# Side-chain swaps in a minibinder against a bacterial antitoxin

The target was a bacterial antitoxin.

Target sequence: MDRSEKKLLFDISTAIENIENYIGPQKVFEEYDSNAMLQDAVERNIEIIGEAVNRLLGINPDIKITNSRRIVDARNKIIHGYDTIENSQIWGIIIIHLPVLKAEVDHLLAK

Starting minibinder: MSEEEEVLEEFKNLPIEGQKKPFDIIITAAKKYGQIDEEDAGQIIEAAKSIKSKEDLYYFFEDFLDFFEDEFDESVYDRLLERILEVLRRAQ

Predicted starting complex, target first:
């Protein structure tokens, strides 16, 4: 695995950790949904993850990460500004998609 | 209308208490086939419980279906959708 791939994987892992830290261990949707500053911080890190995943797939299309499409789609909606993404859709990414992605990324980084 | 679209339509029309059962059906299968572990299953269930509005739970469920569509063989996913649709129609 080359140095560019490791950098991108590390950026993904770090951004997921940031989101986990911001959301907190209780993972309560209402706390997320009522806090615009928290929403902005999470969305920023999803943008980082989505961009890093895009670049990673460009370098190594055969890399073993799953469900990357949903995260990239969310990043595209956030940056375009014409489509709104609902907070509950972001919540689905945080709770359902990111833990699987983090496990895959951390596994690849341990090789 | 696809079967997934039928499920989403029926889901949207239920009271919020009736909207929680479809999560259990898919999570049970996902654990059985090794797609998720017990900790992830628990976090998904608790996250769904923390959502208080039907509209927010609908969008969360849409993302949930999208994730598990990719995780299951097509035939398994289609059978799960049929089971979910049956449960949702009975709850009407």
């Amino acid at each position: 695995m080359d140095r560019s791939e490791k950098k991108l994987l590390f950026d993904i892992s770090t951004a997921i950790e940031n989101i986990e830290n911001y959301i907190g261990p209780q993972k309560v949707f209402e706390e997320y949904d009522s806090n615009a500053m928290l929403q902005d911080a999470v969305e920023r890190n999803i943008e980082i993850i989505g961009e890093a995943v895009n670049r990673l797939l460009g370098i190594n299309p055969d890399i073993k990460i799953t469900n990357s499409r949903r995260i990239v789609d969310a990043r595209n909606k956030i940056i375009h500004g014409y489509d709104t993404i609902e907070n509950s859709q972001i919540w689905g990414i945080i709770i359902i998609h990111l833990p699987v992605l983090k496990a895959e990324v951390d596994h690849l980084l341990a090789k | 209308m696809s079967e997934e679209e039928e499920v989403l339509e029926e889901f949207k029309n239920l009271p919020i208490e009736g909207q929680k059962k479809p999560f259990d059906i898919i999570i049970t299968a996902a654990k059985k086939y090794g797609q998720i572990d017990e900790e992830d299953a628990g976090q998904i269930i608790e996250a769904a419980k923390s959502i208080k509005s039907k509209e927010d739970l609908y969008y969360f469920f849409e993302d949930f279906l999208d994730f598990f569509e990719d995780e299951f063989d097509e035939s398994v996913y289609d059978r799960l959708l049929e089971r979910i649709l049956e449960v949702l129609r009975r709850a009407q």

All structures and binding outcomes described here came from computation, and none was measured in an experiment.

## Binder helix 4

The first design, F67Y, scored below the starting sequence, which remained the baseline. On helix 4, the binder's Phe67 had rested against target Asn67, Ile96, His97 and Val100. With tyrosine, the binder could not be placed reliably, perhaps because this partly hydrophobic patch offered the added hydroxyl no suitable partner.

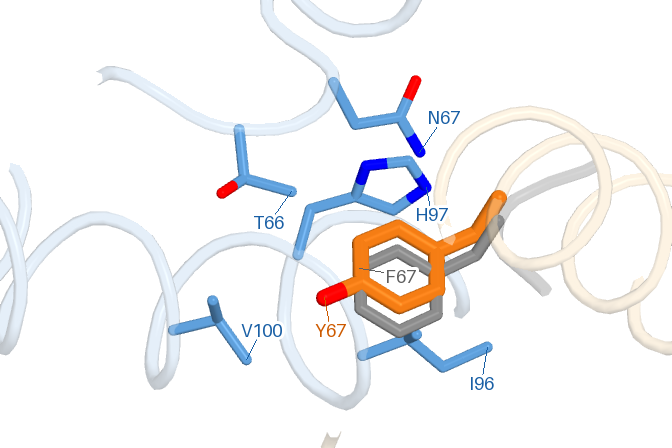
F67Y, with the old side chain in gray, the new one in orange, and target Thr66, Asn67, Ile96, His97 and Val100 in blue. Each close-up shows one of several predicted models, with close polar atoms joined by dashes; the text follows the consensus of the predictions, so the two can differ.

D63E+D66K was predicted to improve binding greatly and became the baseline. The binder's Asp63 and Asp66 had formed salt bridges with target Arg70 and Arg69, respectively, and both were lost. The longer Glu63 still touched target Gln89, added Gly92 and made a backbone hydrogen bond with His97. Lys66 lay against target Arg70 and near the similarly positive Lys77. Better packing may have outweighed charge pairing, although neither swap was tested alone.

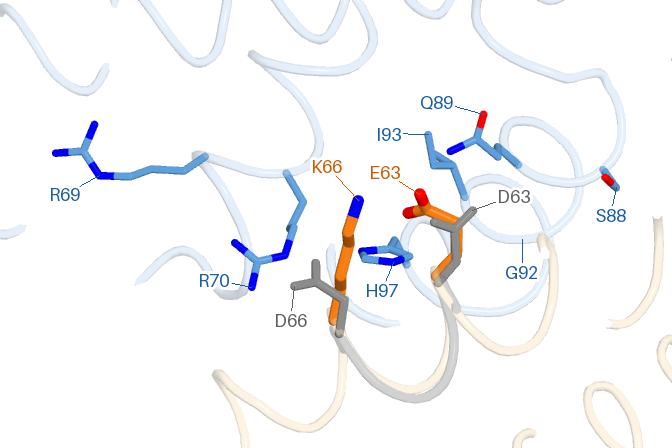
D63E+D66K among target residues including Arg69, Arg70, Gln89, Gly92 and His97.

With F60P+E71I, predicted binding was reduced. Binder Pro60 kept the old ring's contacts with target Trp91, Ile95 and Ile96 but lost Gly92, while Ile71 gave up the contact with target Thr66. The binder also shifted, separating its Ile44 from target Ile96 and its Ser50 and Ile51 from target Phe29. Proline lacks a backbone amide hydrogen and may have distorted helix 4.

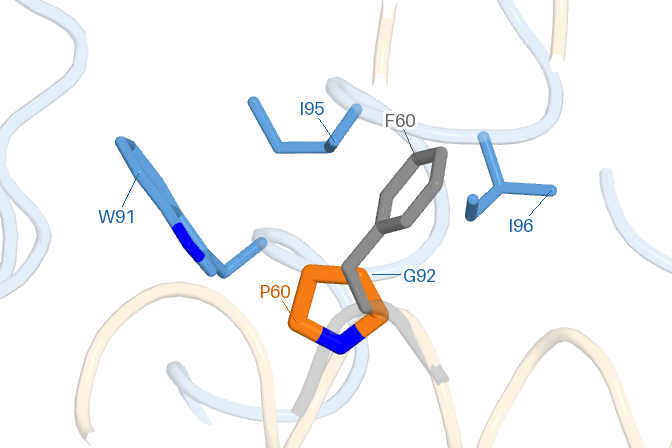
F60P beside target Trp91, Gly92, Ile95 and Ile96, with the old binder overlaid on the new pose.

Y59W+F60H was computed to be highly unfavorable. Binder Tyr59 had lain along target Glu86, Ser88 and Gln89, next to Phe60 on its hydrophobic patch. The variant had no dependable binding mode. Histidine's polarity probably suited that patch poorly, and tryptophan's bulk could also have interfered.

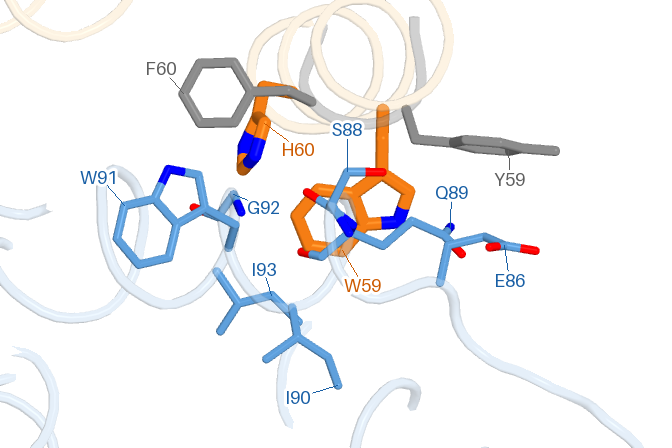
Y59W+F60H overlaid on the earlier pose, near target Glu86, Ser88, Gln89, Trp91 and Gly92.

## Around target Phe29 and His97

D56N left predicted binding essentially unchanged and was not kept. The binder's Asp56, on helix 4, touched target Phe29 and Ser88 and sat close to the negative Asp33. Asparagine preserved the packing, still hydrogen-bonded to Ser88 and removed the like-charge pairing, which suggests that the repulsion had cost little.

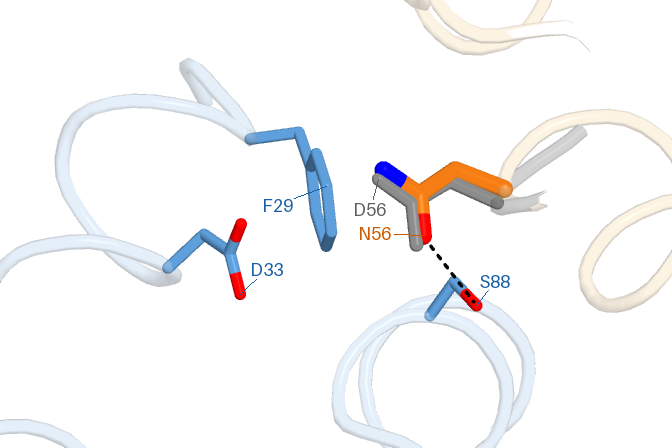
D56N beside target Phe29, Asp33 and Ser88.

S50V+F67Q scored far below the baseline. On binder helix 3, valine lost Ser50's hydrogen bond to the backbone of target Phe29 and only grazed Glu30. The binder's neighboring Ile51 also came away from Phe29. Gln67 hydrogen-bonded to target Asn67 and His97 but no longer reached Val100. The new polar contacts apparently could not make up for these losses.

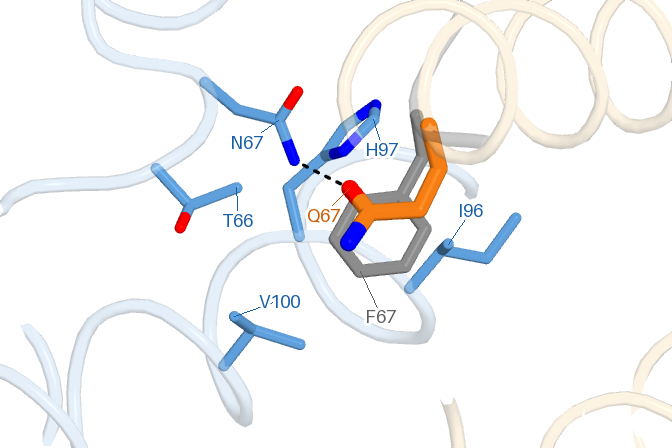
F67Q with target Thr66, Asn67, Ile96, His97 and Val100.

S50M+D56I was predicted to destabilize the complex severely, and no trustworthy pose emerged. Binder Ser50 and Asp56 had made hydrogen bonds with target Phe29 and Ser88, respectively. Both replacements were nonpolar and may have fitted this edge poorly, though their effects could not be separated.

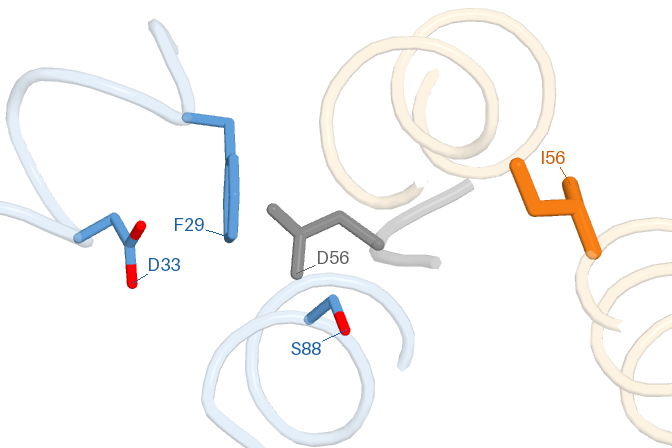
D56I overlaid on the earlier pose, beside target Phe29, Asp33 and Ser88.

E63S+F67L was predicted to impair binding. Binder Ser63 retained target Gly92 and the backbone hydrogen bond with His97 but lost Gln89. Leu67 kept target Ile96 and His97 but lost Asn67 and Val100. Both smaller side chains seemed to lack the reach to cover this surface.

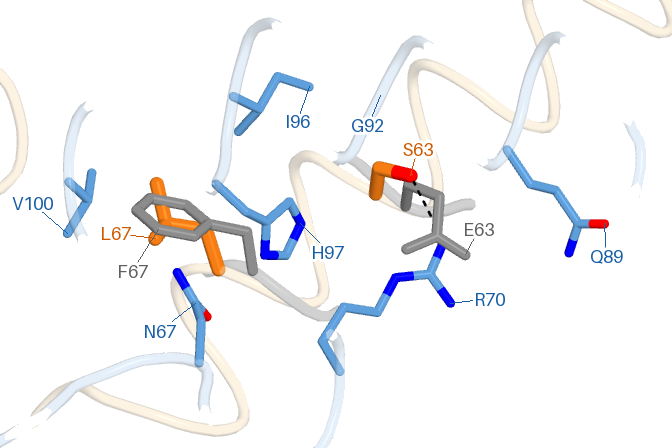
E63S+F67L near target Asn67, Gln89, Gly92, Ile96, His97 and Val100.

## Binder helix 3 and the patch around target Ile96

Predicted binding fell sharply with Q43R+E63K. Binder Gln43, on helix 3, had only brushed target Lys27 and Ile95, while Glu63 lay against target Gln89 and Gly92. The variant's placement was uncertain. Both swaps added positive charge facing a target surface that carried lysine and arginine, so repulsion was one possible cause.

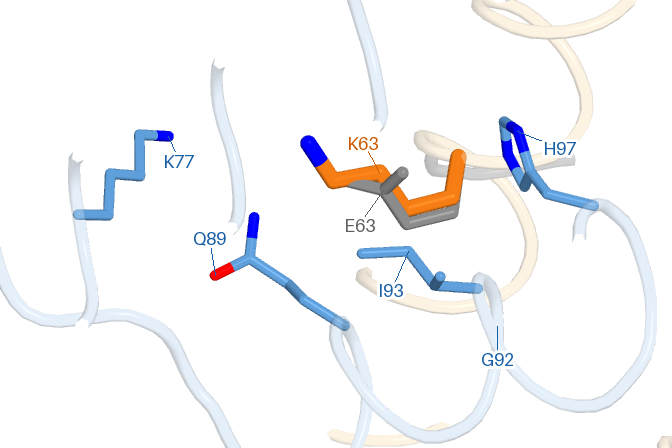
E63K overlaid on the earlier pose, with target Lys77, Gln89, Gly92, Ile93 and His97.

The single swap A47L was computed to be strongly unfavorable. The binder's Ala47 had set its methyl group against target Ile95, and leucine yielded no convincing complex. Its branched side chain was probably too bulky for the space between helix 3 and the target.

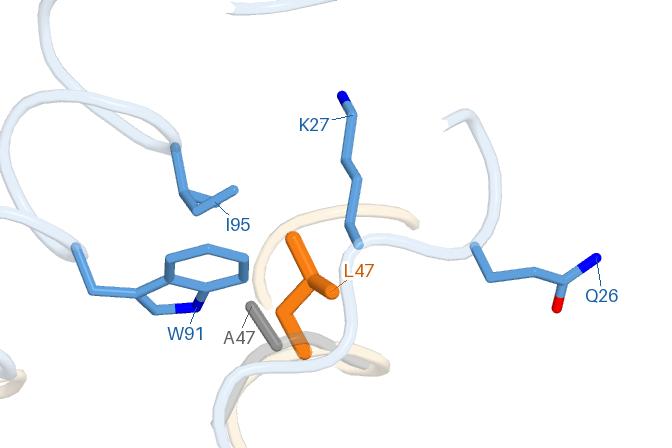
A47L with target Gln26, Lys27, Trp91 and Ile95.

Q43W+F64M scored below the baseline. Binder Trp43 made fuller contact with target Lys27, and Met64 on helix 4 touched target Ile96 as phenylalanine had. The contacts did not explain the decline, although trading a rigid ring for a flexible chain may have contributed.

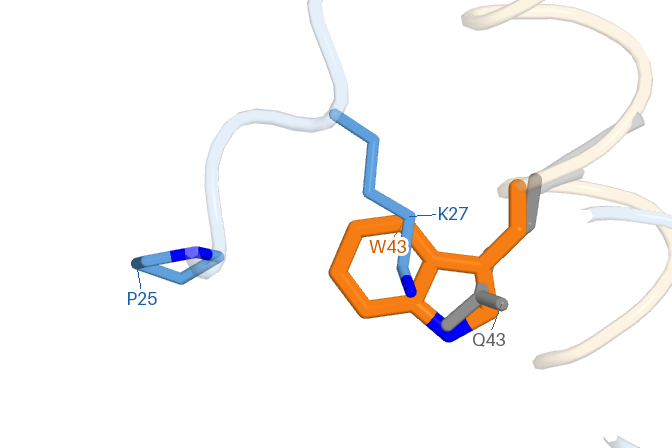
Q43W beside target Pro25 and Lys27.

F64Y was predicted to destabilize the complex. Binder Tyr64 still met target Ile96, and Glu71 even regained a hydrogen bond to target Asn67. No lost contact accounted for the result, but burying a hydroxyl beside isoleucine could have been costly.

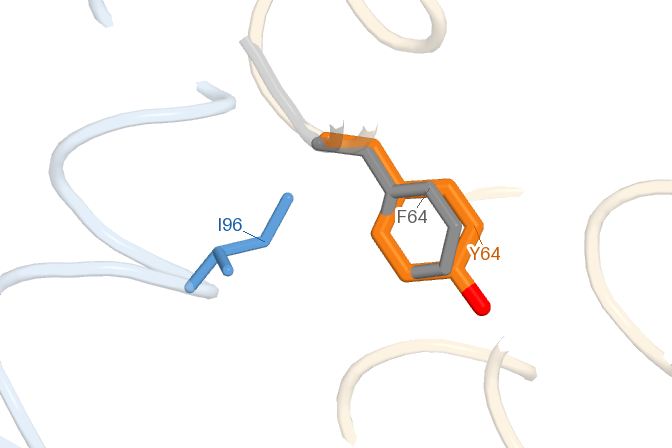
F64Y next to target Ile96.

With D40L, predicted binding improved greatly, and this design became the baseline. On binder helix 3, Asp40 had scarcely reached target Pro99, whereas leucine settled against it. A hydrocarbon side chain plausibly suited proline's nonpolar ring better than a carboxylate did. Elsewhere, binder Glu63 gained a hydrogen bond to target His97 and Asp70 met target Arg70, while Phe67 lost touch with target Asn67 and His97.

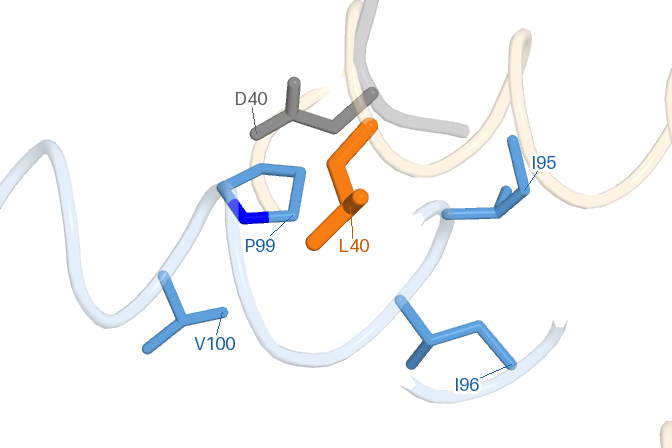
D40L with target Ile95, Ile96, Pro99 and Val100.

I44M+D56P was predicted to impair binding severely. Binder Ile44 had contacted target Ile96 from helix 3, and Asp56 had hydrogen-bonded to target Ser88. The variant could not be positioned with confidence. Proline may have disturbed helix 4 and that hydrogen bond, though methionine could have shared the blame.

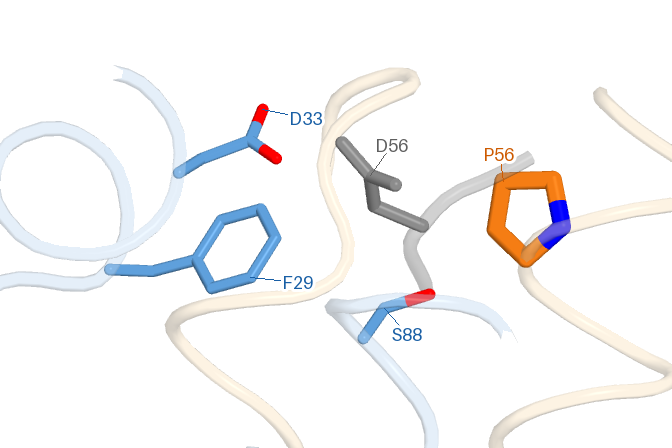
D56P overlaid on the earlier pose, near target Phe29, Asp33 and Ser88.

## Binder helix 4 and the loop leading into it

F67E+E71Q scored far below the baseline. Binder Glu67 kept contact with target Ile96 and Val100 and added hydrogen bonds to Asn67 and His97. Gln71 removed a like-charge pairing with target Glu104, while binder Asp70 lost contact with target Arg70. The cost of stripping water from a carboxylate on a hydrophobic patch may have outweighed the apparent gains.

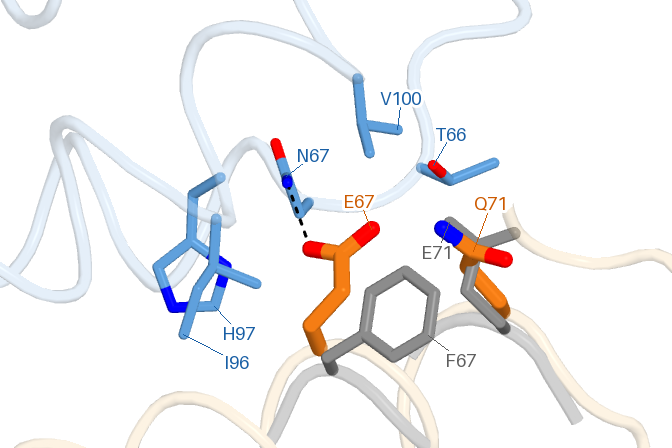
F67E+E71Q near target Thr66, Asn67, Ile96, His97 and Val100.

For K52L+F60Y, predicted binding was greatly reduced, with no reliable bound arrangement. Lys52, in the binder's loop, had touched target Glu30, so leucine removed a complementary charge. Tyr60 added a hydroxyl to a ring that had fitted against target Trp91, Gly92, Ile95 and Ile96. Either swap could have been responsible.

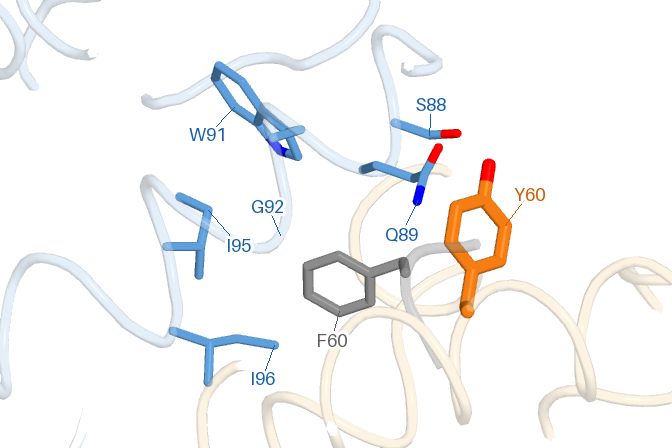
F60Y overlaid on the earlier pose, beside target Trp91, Gly92, Ile95 and Ile96.

A47N+I51F was predicted to stabilize the complex, and both swaps were kept. Binder Asn47 maintained contact with target Ile95 and added a hydrogen bond to Trp91, while Phe51 in the loop took over isoleucine's contact with target Phe29. Position 47 could therefore hold more than alanine, perhaps because a flat, polar amide fitted where leucine had not. Aromatic packing at 51 may also have helped, but neither swap was isolated.

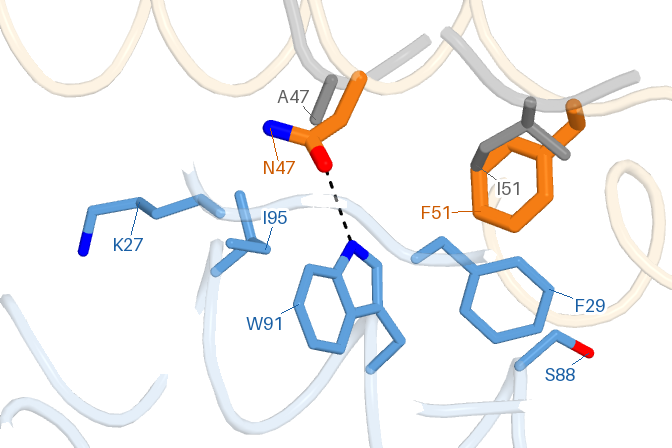
A47N+I51F with target Lys27, Phe29, Ser88, Trp91 and Ile95.

## The interface as a whole

The best design combined D40L+A47N+I51F+D63E+D66K. It scored far above the start and had a confidently predicted interface.

Final sequence: MSEEEEVLEEFKNLPIEGQKKPFDIIITAAKKYGQIDEELAGQIIENAKSFKSKEDLYYFFEEFLKFFEDEFDESVYDRLLERILEVLRRAQ

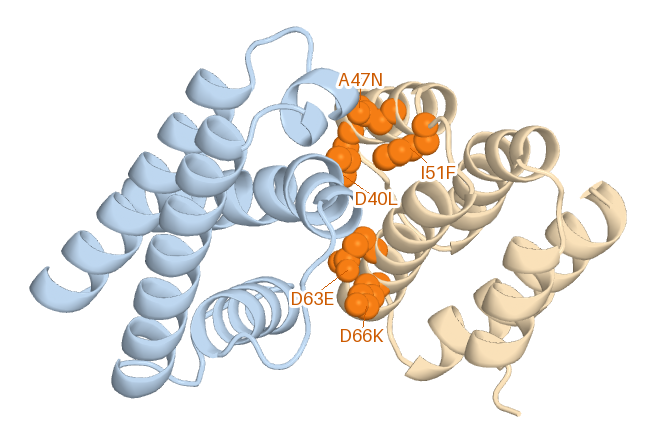
The final complex, with the target in pale blue, the binder in pale orange and side chains that differ from the start as orange spheres.

The predictions favored hydrophobic cover for target Trp91, Ile95, Ile96, Pro99 and Val100, supplied by binder Leu40, Ile44, Phe60 and Phe67. Leucine at 40 had the clearest support because it was tested alone. Every design that replaced phenylalanine at binder position 60, 64 or 67 scored lower, although most carried a second swap.

Around that center, the favored binder had a small amide at 47 for target Trp91, an aromatic ring at 51 for Phe29 and lysine at 52 for Glu30. It also had aspartate at 56 for target Ser88, where asparagine did about as well, and glutamate at 63 for Gln89 and His97, accompanied by lysine at 66.

The predictions argued against tyrosine at binder positions 64 and 67 and leucine at 47. Paired swaps cautioned, less directly, against proline in helix 4, polar replacements at 60 or 67, nonpolar ones at 50 or 56, and a short or positive side chain at 63. Overall, they favored close nonpolar packing, with hydrogen bonds added where that packing stayed intact.